Researcher: The surface our binder covers belongs to a bacterial DUF3006 domain-containing protein, and the binder is a nanobody, numbered sequentially along its chain.

The target is MKKLPRIEVGYHAFARGAEEEFGAVRDVRPADKEIIVDVEDFGDVPVPLDAVEAVVEQKVIIDVSQLDEDVRQAIANAHRDEDYP

The starting design is QVQLVESGGGSVQAGGSLRLSCVASGDTRRINIMGWFRQAPGKEREGVAALLTKSGKTYYADSVKGRFTVSLDNAKNTVYLQMNSLKPEDTALYYCAAVDLYYSDWDNPDRYDYWGQGTQVTVSA

Modelled complex:
């Protein structure tokens, strides 16, 4: 059984291995076993706690392979833009 | 709280066009999805089209692809449904709907928190 540290509003959301966040925690909904993540240029997305791999130093590390394709593309597009001048 | 007001419904012959409008007011900054649903007498409410307000991505029911276009004017907080090549089967009460969260099942009415009162579209043969 996997236990995570407390997640708080304002924590930055990162994909596994990413150097920059793709968003931030906007709400925590324990009764629904999810968090709400504001994904850059995409909006608020419910993310199941099962997709959160780790919580460290006010960051949530998310397994983006568990997210909807449209959300994954929004995350990838934000990373692609920041990789180029 | 968000209020949605539809307009633009009416009667038209088959093959004609109509443009529906939905004006959103209130706390609209958090709306993530705006969509159009329709309900004909004796049928369940069904999704017609939806738009993600942040990315601009659109979705359509198979029955309307190529004929209907959903669009958003952010400056006016207004979503439109352009309906071309109308068929008698398109006759229904059309509803605007909105929700603050992204859901992949855009055509599931249970996901939407805000609803308009509807505007009637009637297409005669």

What is that surface like?

Modeller: It is largely acidic, with exposed hydrophobic side chains. On the target, Phe42 to Pro46 form a strand, with Asp41 in the preceding loop. Arg26, Arg29 and Ile36 also lie in strands, Asp68 in a loop, and Asp70 and Val71 in a helix. All structures and outcomes here are computed, so they are plausible but have not been measured.

Researcher: The first trial edits the nanobody with Arg30Lys/Ser55Thr/Tyr102Trp. What's the predicted binding outcome?

Modeller: A reduction. In CDR3, Trp102 keeps tyrosine's backbone hydrogen bond with the target's Asp44 and its hydrophobic contacts, but loses the hydrogen bonds to Asp68 and Asp70. Lys30 in CDR1 makes no stable contact, while Thr55 in CDR2 settles against the target's Phe42. The binder's Ser104 gains a hydrogen bond to Asp68, and its Lys57 no longer rests against Asp70. Losing tyrosine's hydroxyl may be the cost, though the edits came together.

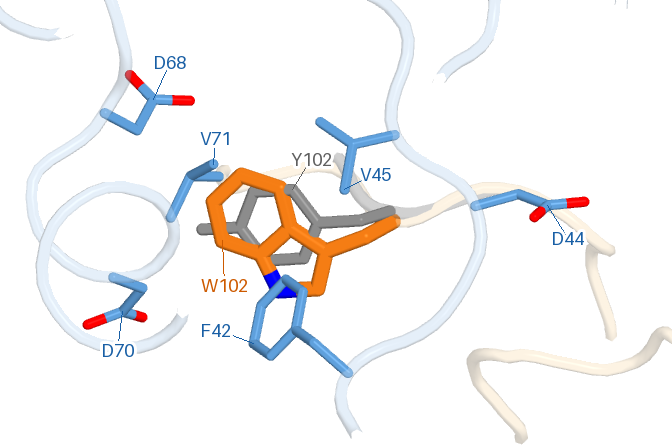
Tyr102Trp, with the old side chain gray, the new one orange and the target's residues, including Asp44, Asp68 and Asp70, blue. In every panel, a dashed line is a polar contact in that particular model; some don't hold up in repeat predictions, and the text doesn't count them.

Researcher: If Arg30Phe went into the binder, would the modelled complex be more or less stable?

Modeller: Less stable. Arg30 sits near the target's Arg26, a like charge, and Phe30 only grazes it. Removing that apparent repulsion doesn't pay, perhaps because a positive charge suits the acidic surface overall.

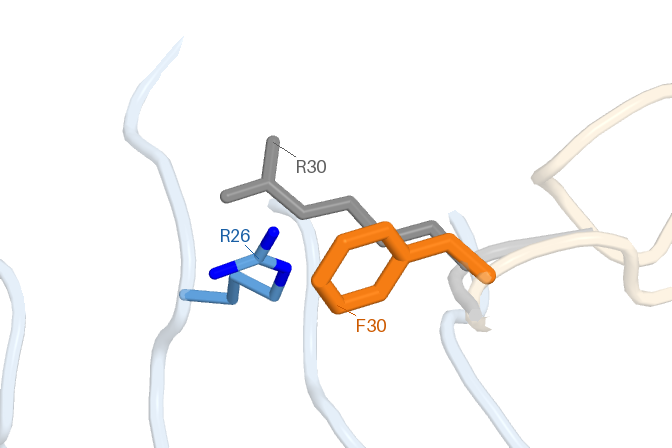
Arg30Phe beside the target's Arg26.

Researcher: Does Lys54Arg/Leu101Val/Tyr102Asn impair predicted binding?

Modeller: Yes, severely, and no reliable pose emerges. Lys54 in CDR2 lay against the target's Phe42, Leu101 against Ile36, Asp44 and Pro46, and Tyr102 reached from Phe42 to Val71. Shrinking both CDR3 residues probably removes much buried surface, but no single edit can be blamed.

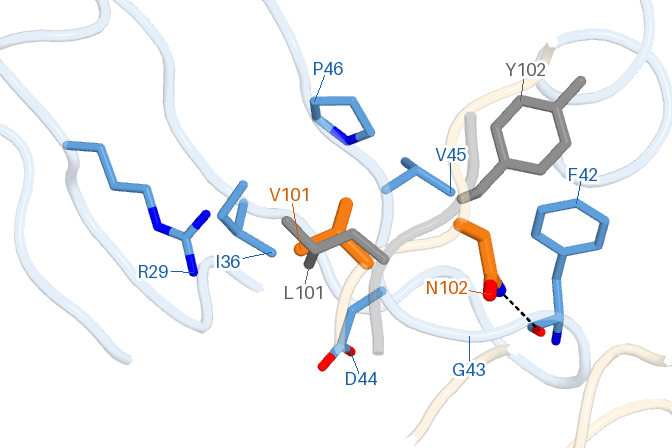
Tyr102Asn and Leu101Val near the target's Ile36, Phe42, Asp44 and Pro46.

Researcher: Is the modelled interaction likely to be reinforced by Leu101Phe/Ser104Ala?

Modeller: No, likely undermined. Phe101 touches the same target residues as leucine, and Ala104 still meets Asp68, so the contacts don't explain the loss.

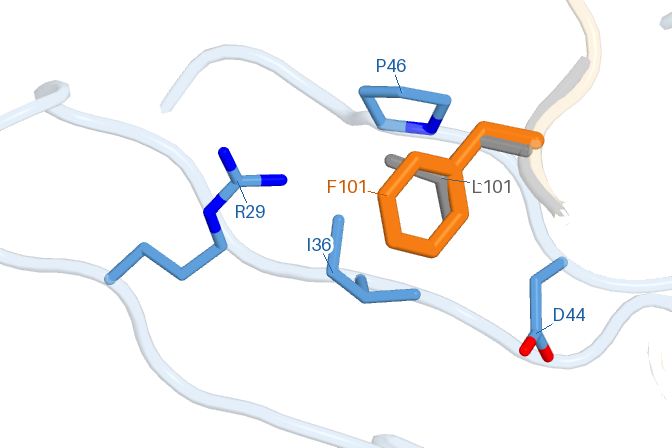
Leu101Phe among the target's Arg29, Ile36, Asp44 and Pro46.

Researcher: Explain briefly how Tyr59Asn changes predicted binding.

Modeller: It boosts it, making this the running best. Tyr59 in CDR2 hydrogen-bonded to the target's Asp70, whereas Asn59 has no lasting contact. The binder's Tyr102 also loses its bond to Asp68. Those losses don't account for a gain, though a smaller residue might ease crowding around Asp70.

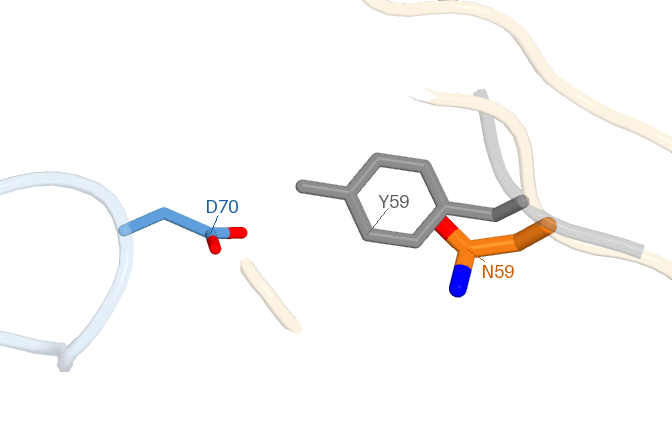
Tyr59Asn near the target's Asp70.

Researcher: With Asn59 carried forward, what's the expected binding outcome of Lys54Phe?

Modeller: A large reduction. Phe54 keeps lysine's contact with the target's Phe42 and adds Asp41, but the binder's Asn32 loses its hydrogen bond to the Asp44 backbone. An uncharged ring is probably a poor replacement for a positive side chain beside an aspartate.

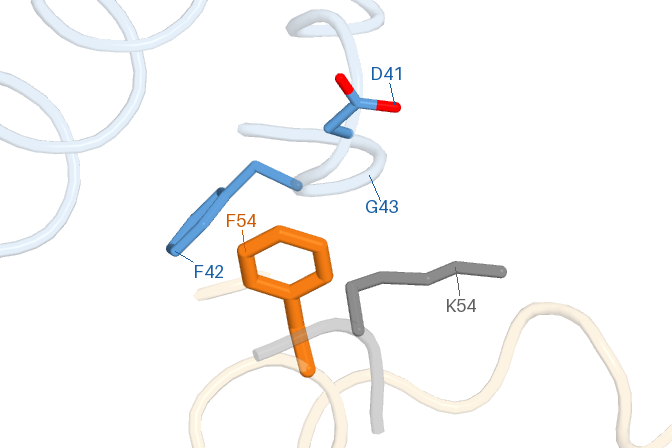
Lys54Phe by the target's Asp41, Phe42 and Gly43.

Researcher: Would Lys57Tyr/Asp100Asn/Ser104Asp make the predicted complex more or less stable?

Modeller: Much less stable, with no trustworthy pose. Lys57 formed a salt bridge with the target's Asp70, Ser104 lay against Asp68, and Asp100 in CDR3 only brushed Asp44. Removing the bridge and putting a negative charge beside Asp68 are both plausible causes.

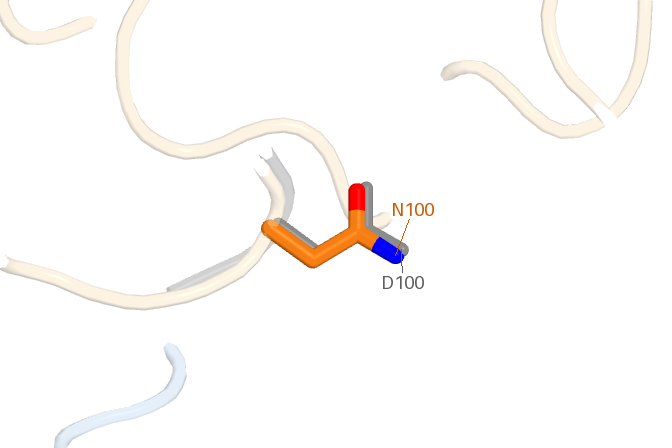
Asp100Asn laid onto the earlier design's pose, with no target residue close enough to draw.

Researcher: Does Asp100Thr/Leu101Asp impair binding in the prediction?

Modeller: Yes, badly, and the binder finds no convincing position. Asp100 had little contact to lose, but Leu101 covered the target's Ile36, Asp44 and Pro46. Aspartate there would face hydrophobic groups and a like charge, so it is the likelier culprit.

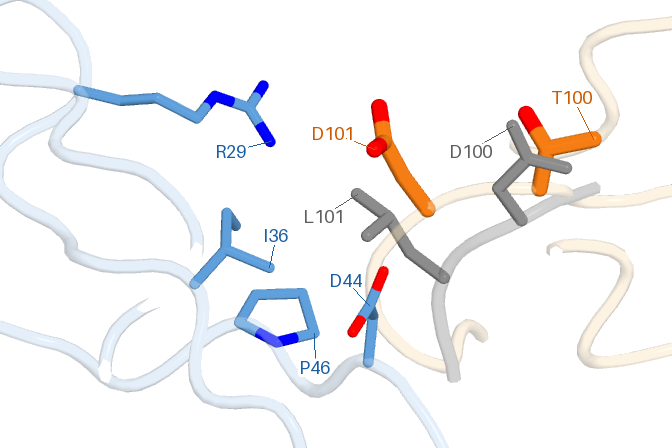
Leu101Asp and Asp100Thr laid onto the earlier pose, near the target's Ile36, Asp44 and Pro46.

Researcher: Is Asn32Lys/Tyr102Lys likely to reinforce the predicted interaction?

Modeller: No, it likely undermines it greatly, leaving no dependable pose. In the running best, Asn32 in CDR1 hydrogen-bonds to the target's backbone at Phe42 and Asp44, while Tyr102 lies against Phe42 and Val71 and bonds to Asp44 and Asp70. Positive charge alone seems unable to replace such close fits, even on an acidic target.

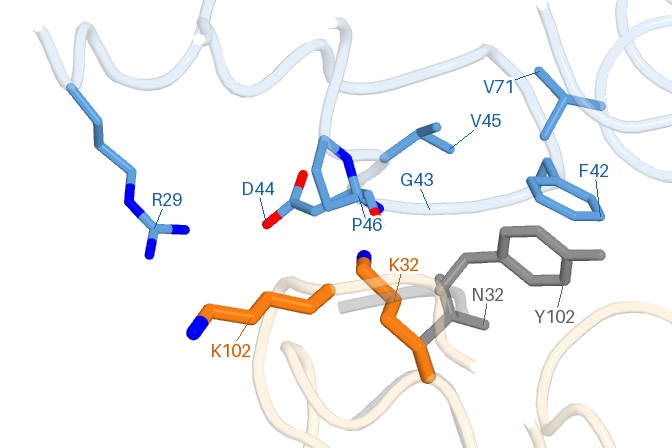
Tyr102Lys and Asn32Lys laid onto the earlier pose, near the target's Phe42, Asp44 and Val71.

Researcher: How does Tyr103Val change modelled binding?

Modeller: It erodes it. Tyr103 in CDR3 rests on the target's Pro46, and Val103 keeps no stable contact. Aromatic rings stack well on proline, and valine is probably too short to reach.

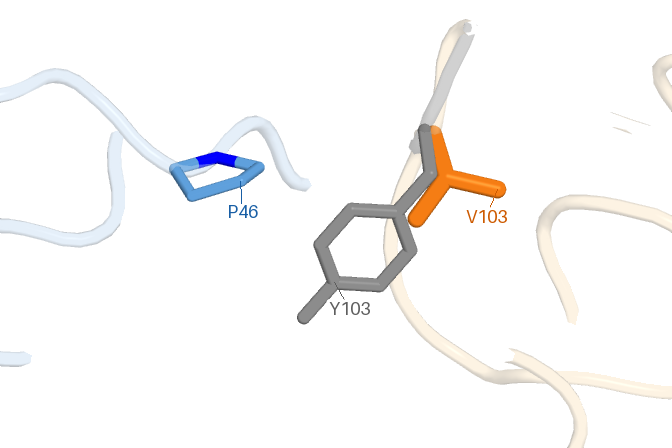
Tyr103Val next to the target's Pro46.

Researcher: What's the predicted binding outcome of Asn32Val/Lys54Arg?

Modeller: An improvement, so both edits enter the running best. Val32 trades asparagine's backbone hydrogen bonds for contact with the target's Gly43, where the lack of a side chain leaves room for close approach. Arg54 stays positive and touches Asp41 as well as Phe42. The binder's Leu52 also gains contact with Asp70. Either edit, or both, could be responsible.

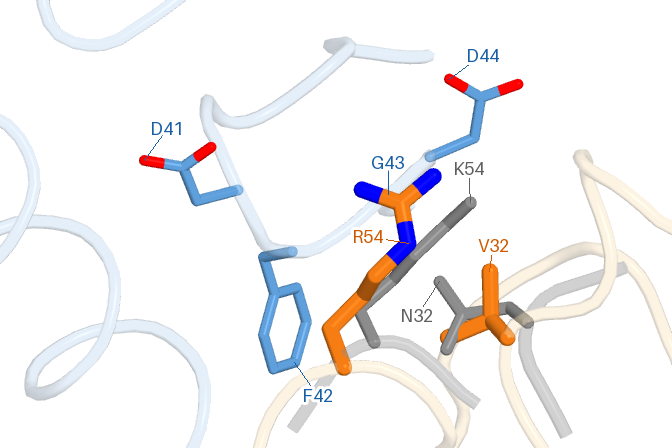
Asn32Val and Lys54Arg along the target's Asp41, Phe42, Gly43 and Asp44.

Researcher: With Val32Tyr/Arg54Gly, would the computed complex be more or less stable?

Modeller: Far less stable, and the pose becomes uncertain. Tyrosine may be too bulky for valine's place against the target's Gly43, and glycine has no side chain to offer Asp41 or Phe42.

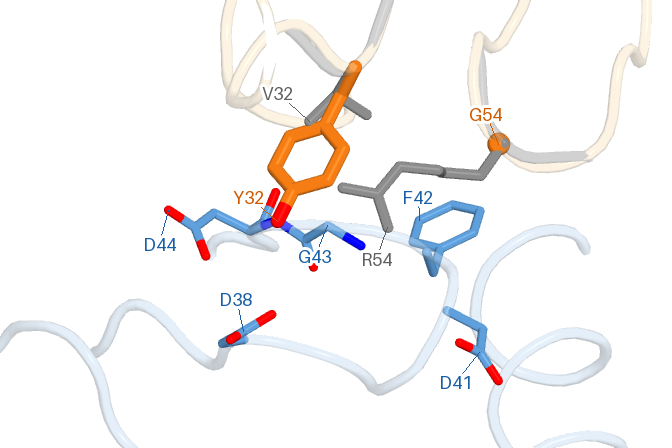
Val32Tyr and Arg54Gly laid onto the earlier pose, near the target's Asp41, Phe42 and Gly43.

Researcher: Does Asn59Tyr impair predicted binding?

Modeller: Yes, it does. Asn59 had no regular partner, and tyrosine restores the hydrogen bond to the target's Asp70, yet the design fares worse. Asparagine is now preferred in two backgrounds, so an extra hydrogen bond need not be a net gain.

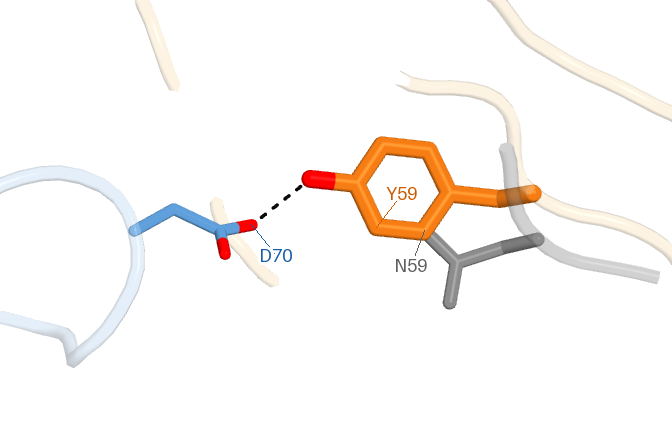
Asn59Tyr near the target's Asp70.

Researcher: Is the modelled interaction likely to be reinforced by Ser55Val/Asp100Asn/Leu101Tyr?

Modeller: Yes, likely reinforced, and all of these edits are carried forward. Val55 meets the target's Phe42, where serine had no stable contact. Asn100 only skims Asp44, as aspartate did, but removes a like charge. Tyr101 keeps leucine's contacts and also lies against the target's Arg29 and hydrogen-bonds to it. Phenylalanine lacked that bond, which suggests the hydroxyl helps, though neither ring was tried alone.

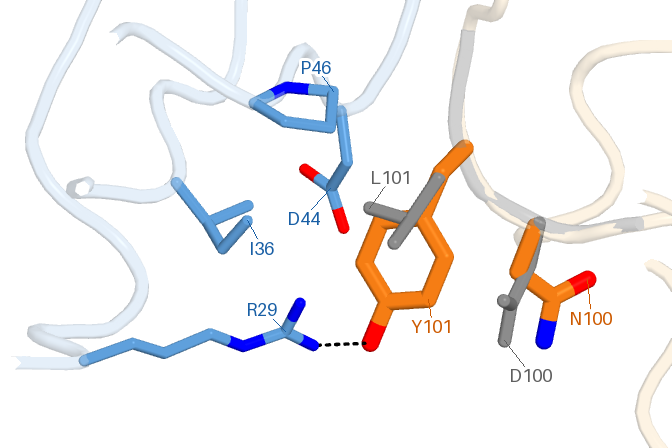
Leu101Tyr and Asp100Asn near the target's Arg29, Ile36, Asp44 and Pro46.

Researcher: How does Arg54His/Tyr101Asn change expected binding?

Modeller: It weakens it. In the running best, Arg54 forms a salt bridge with the target's Asp41. Histidine, shorter and mostly neutral, still touches Asp41 and Phe42 but loses the bridge. Asn101 keeps only Pro46, giving up Arg29, Ile36 and Asp44. Both losses may contribute.

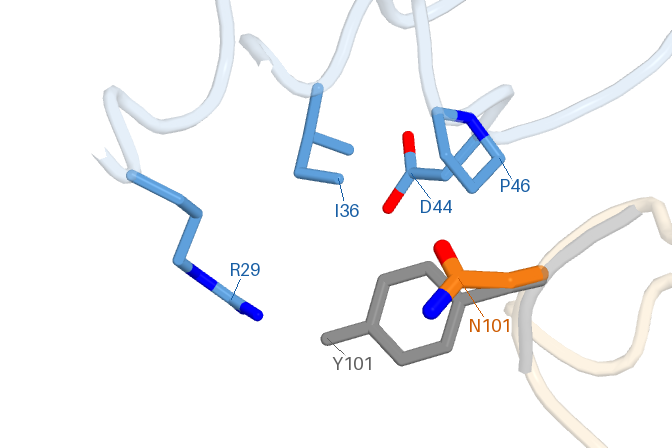
Tyr101Asn among the target's Arg29, Ile36, Asp44 and Pro46.

Researcher: What's the predicted binding outcome of Arg30Val/Asn100Glu/Tyr102His?

Modeller: A large reduction, with no credible pose. In the running best, Arg30 leans on the target's Arg26 and forms a salt bridge with Asp44, which valine cannot make. Glu100 returns a negative charge near Asp44, and His102 may be too short to span tyrosine's site from Phe42 to Asp70. Their shares can't be separated.

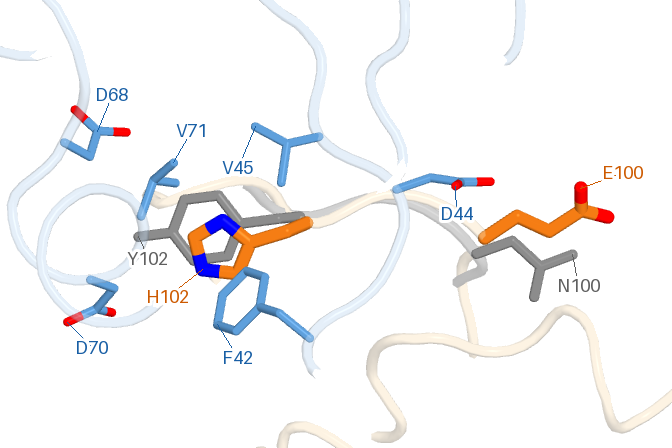
Tyr102His and Asn100Glu near the target's Phe42, Asp44, Asp68 and Asp70.

Researcher: Which design is best overall?

Modeller: The one carrying Asn32Val/Lys54Arg/Ser55Val/Tyr59Asn/Asp100Asn/Leu101Tyr. It is predicted to bind far better than the start, with a confidently modelled interface.

Its sequence is QVQLVESGGGSVQAGGSLRLSCVASGDTRRIVIMGWFRQAPGKEREGVAALLTRVGKTNYADSVKGRFTVSLDNAKNTVYLQMNSLKPEDTALYYCAAVNYYYSDWDNPDRYDYWGQGTQVTVSA

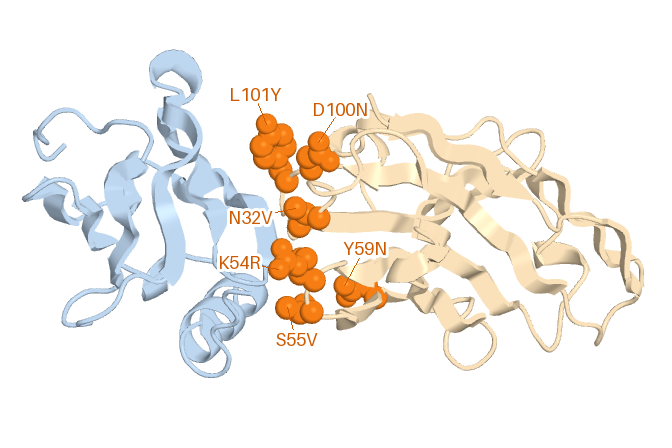
The whole final complex, with the target pale blue, the binder pale orange and the side chains that differ from the start as orange spheres.

Researcher: What does this target want from a binder?

Modeller: The predictions favor a run of tyrosines in CDR3. Tyr101 covers the target's Ile36 and Pro46 and bonds to Arg29, Tyr102 pairs with the Asp44 backbone and bonds to Asp70, and Tyr103 rests on Pro46. Every design replacing Tyr102 fared worse, though always with other edits present.

Around that core, they favor positive side chains facing aspartates, with the binder's Arg30 at Asp44, Arg54 at Asp41 and Lys57 at Asp70. Compact hydrophobic residues suit the strand, with Leu52 and Val55 against the target's Phe42 and Val32 against Gly43. Asparagine is preferred to tyrosine at binder position 59, and the best design is uncharged at 100.

They disfavor phenylalanine at binder positions 30 and 54 and valine at 103. Less certainly, since these edits came in combinations, they argue against long or bulky residues at 32, small ones at 101 and 102, and new acidic side chains facing the target's aspartates.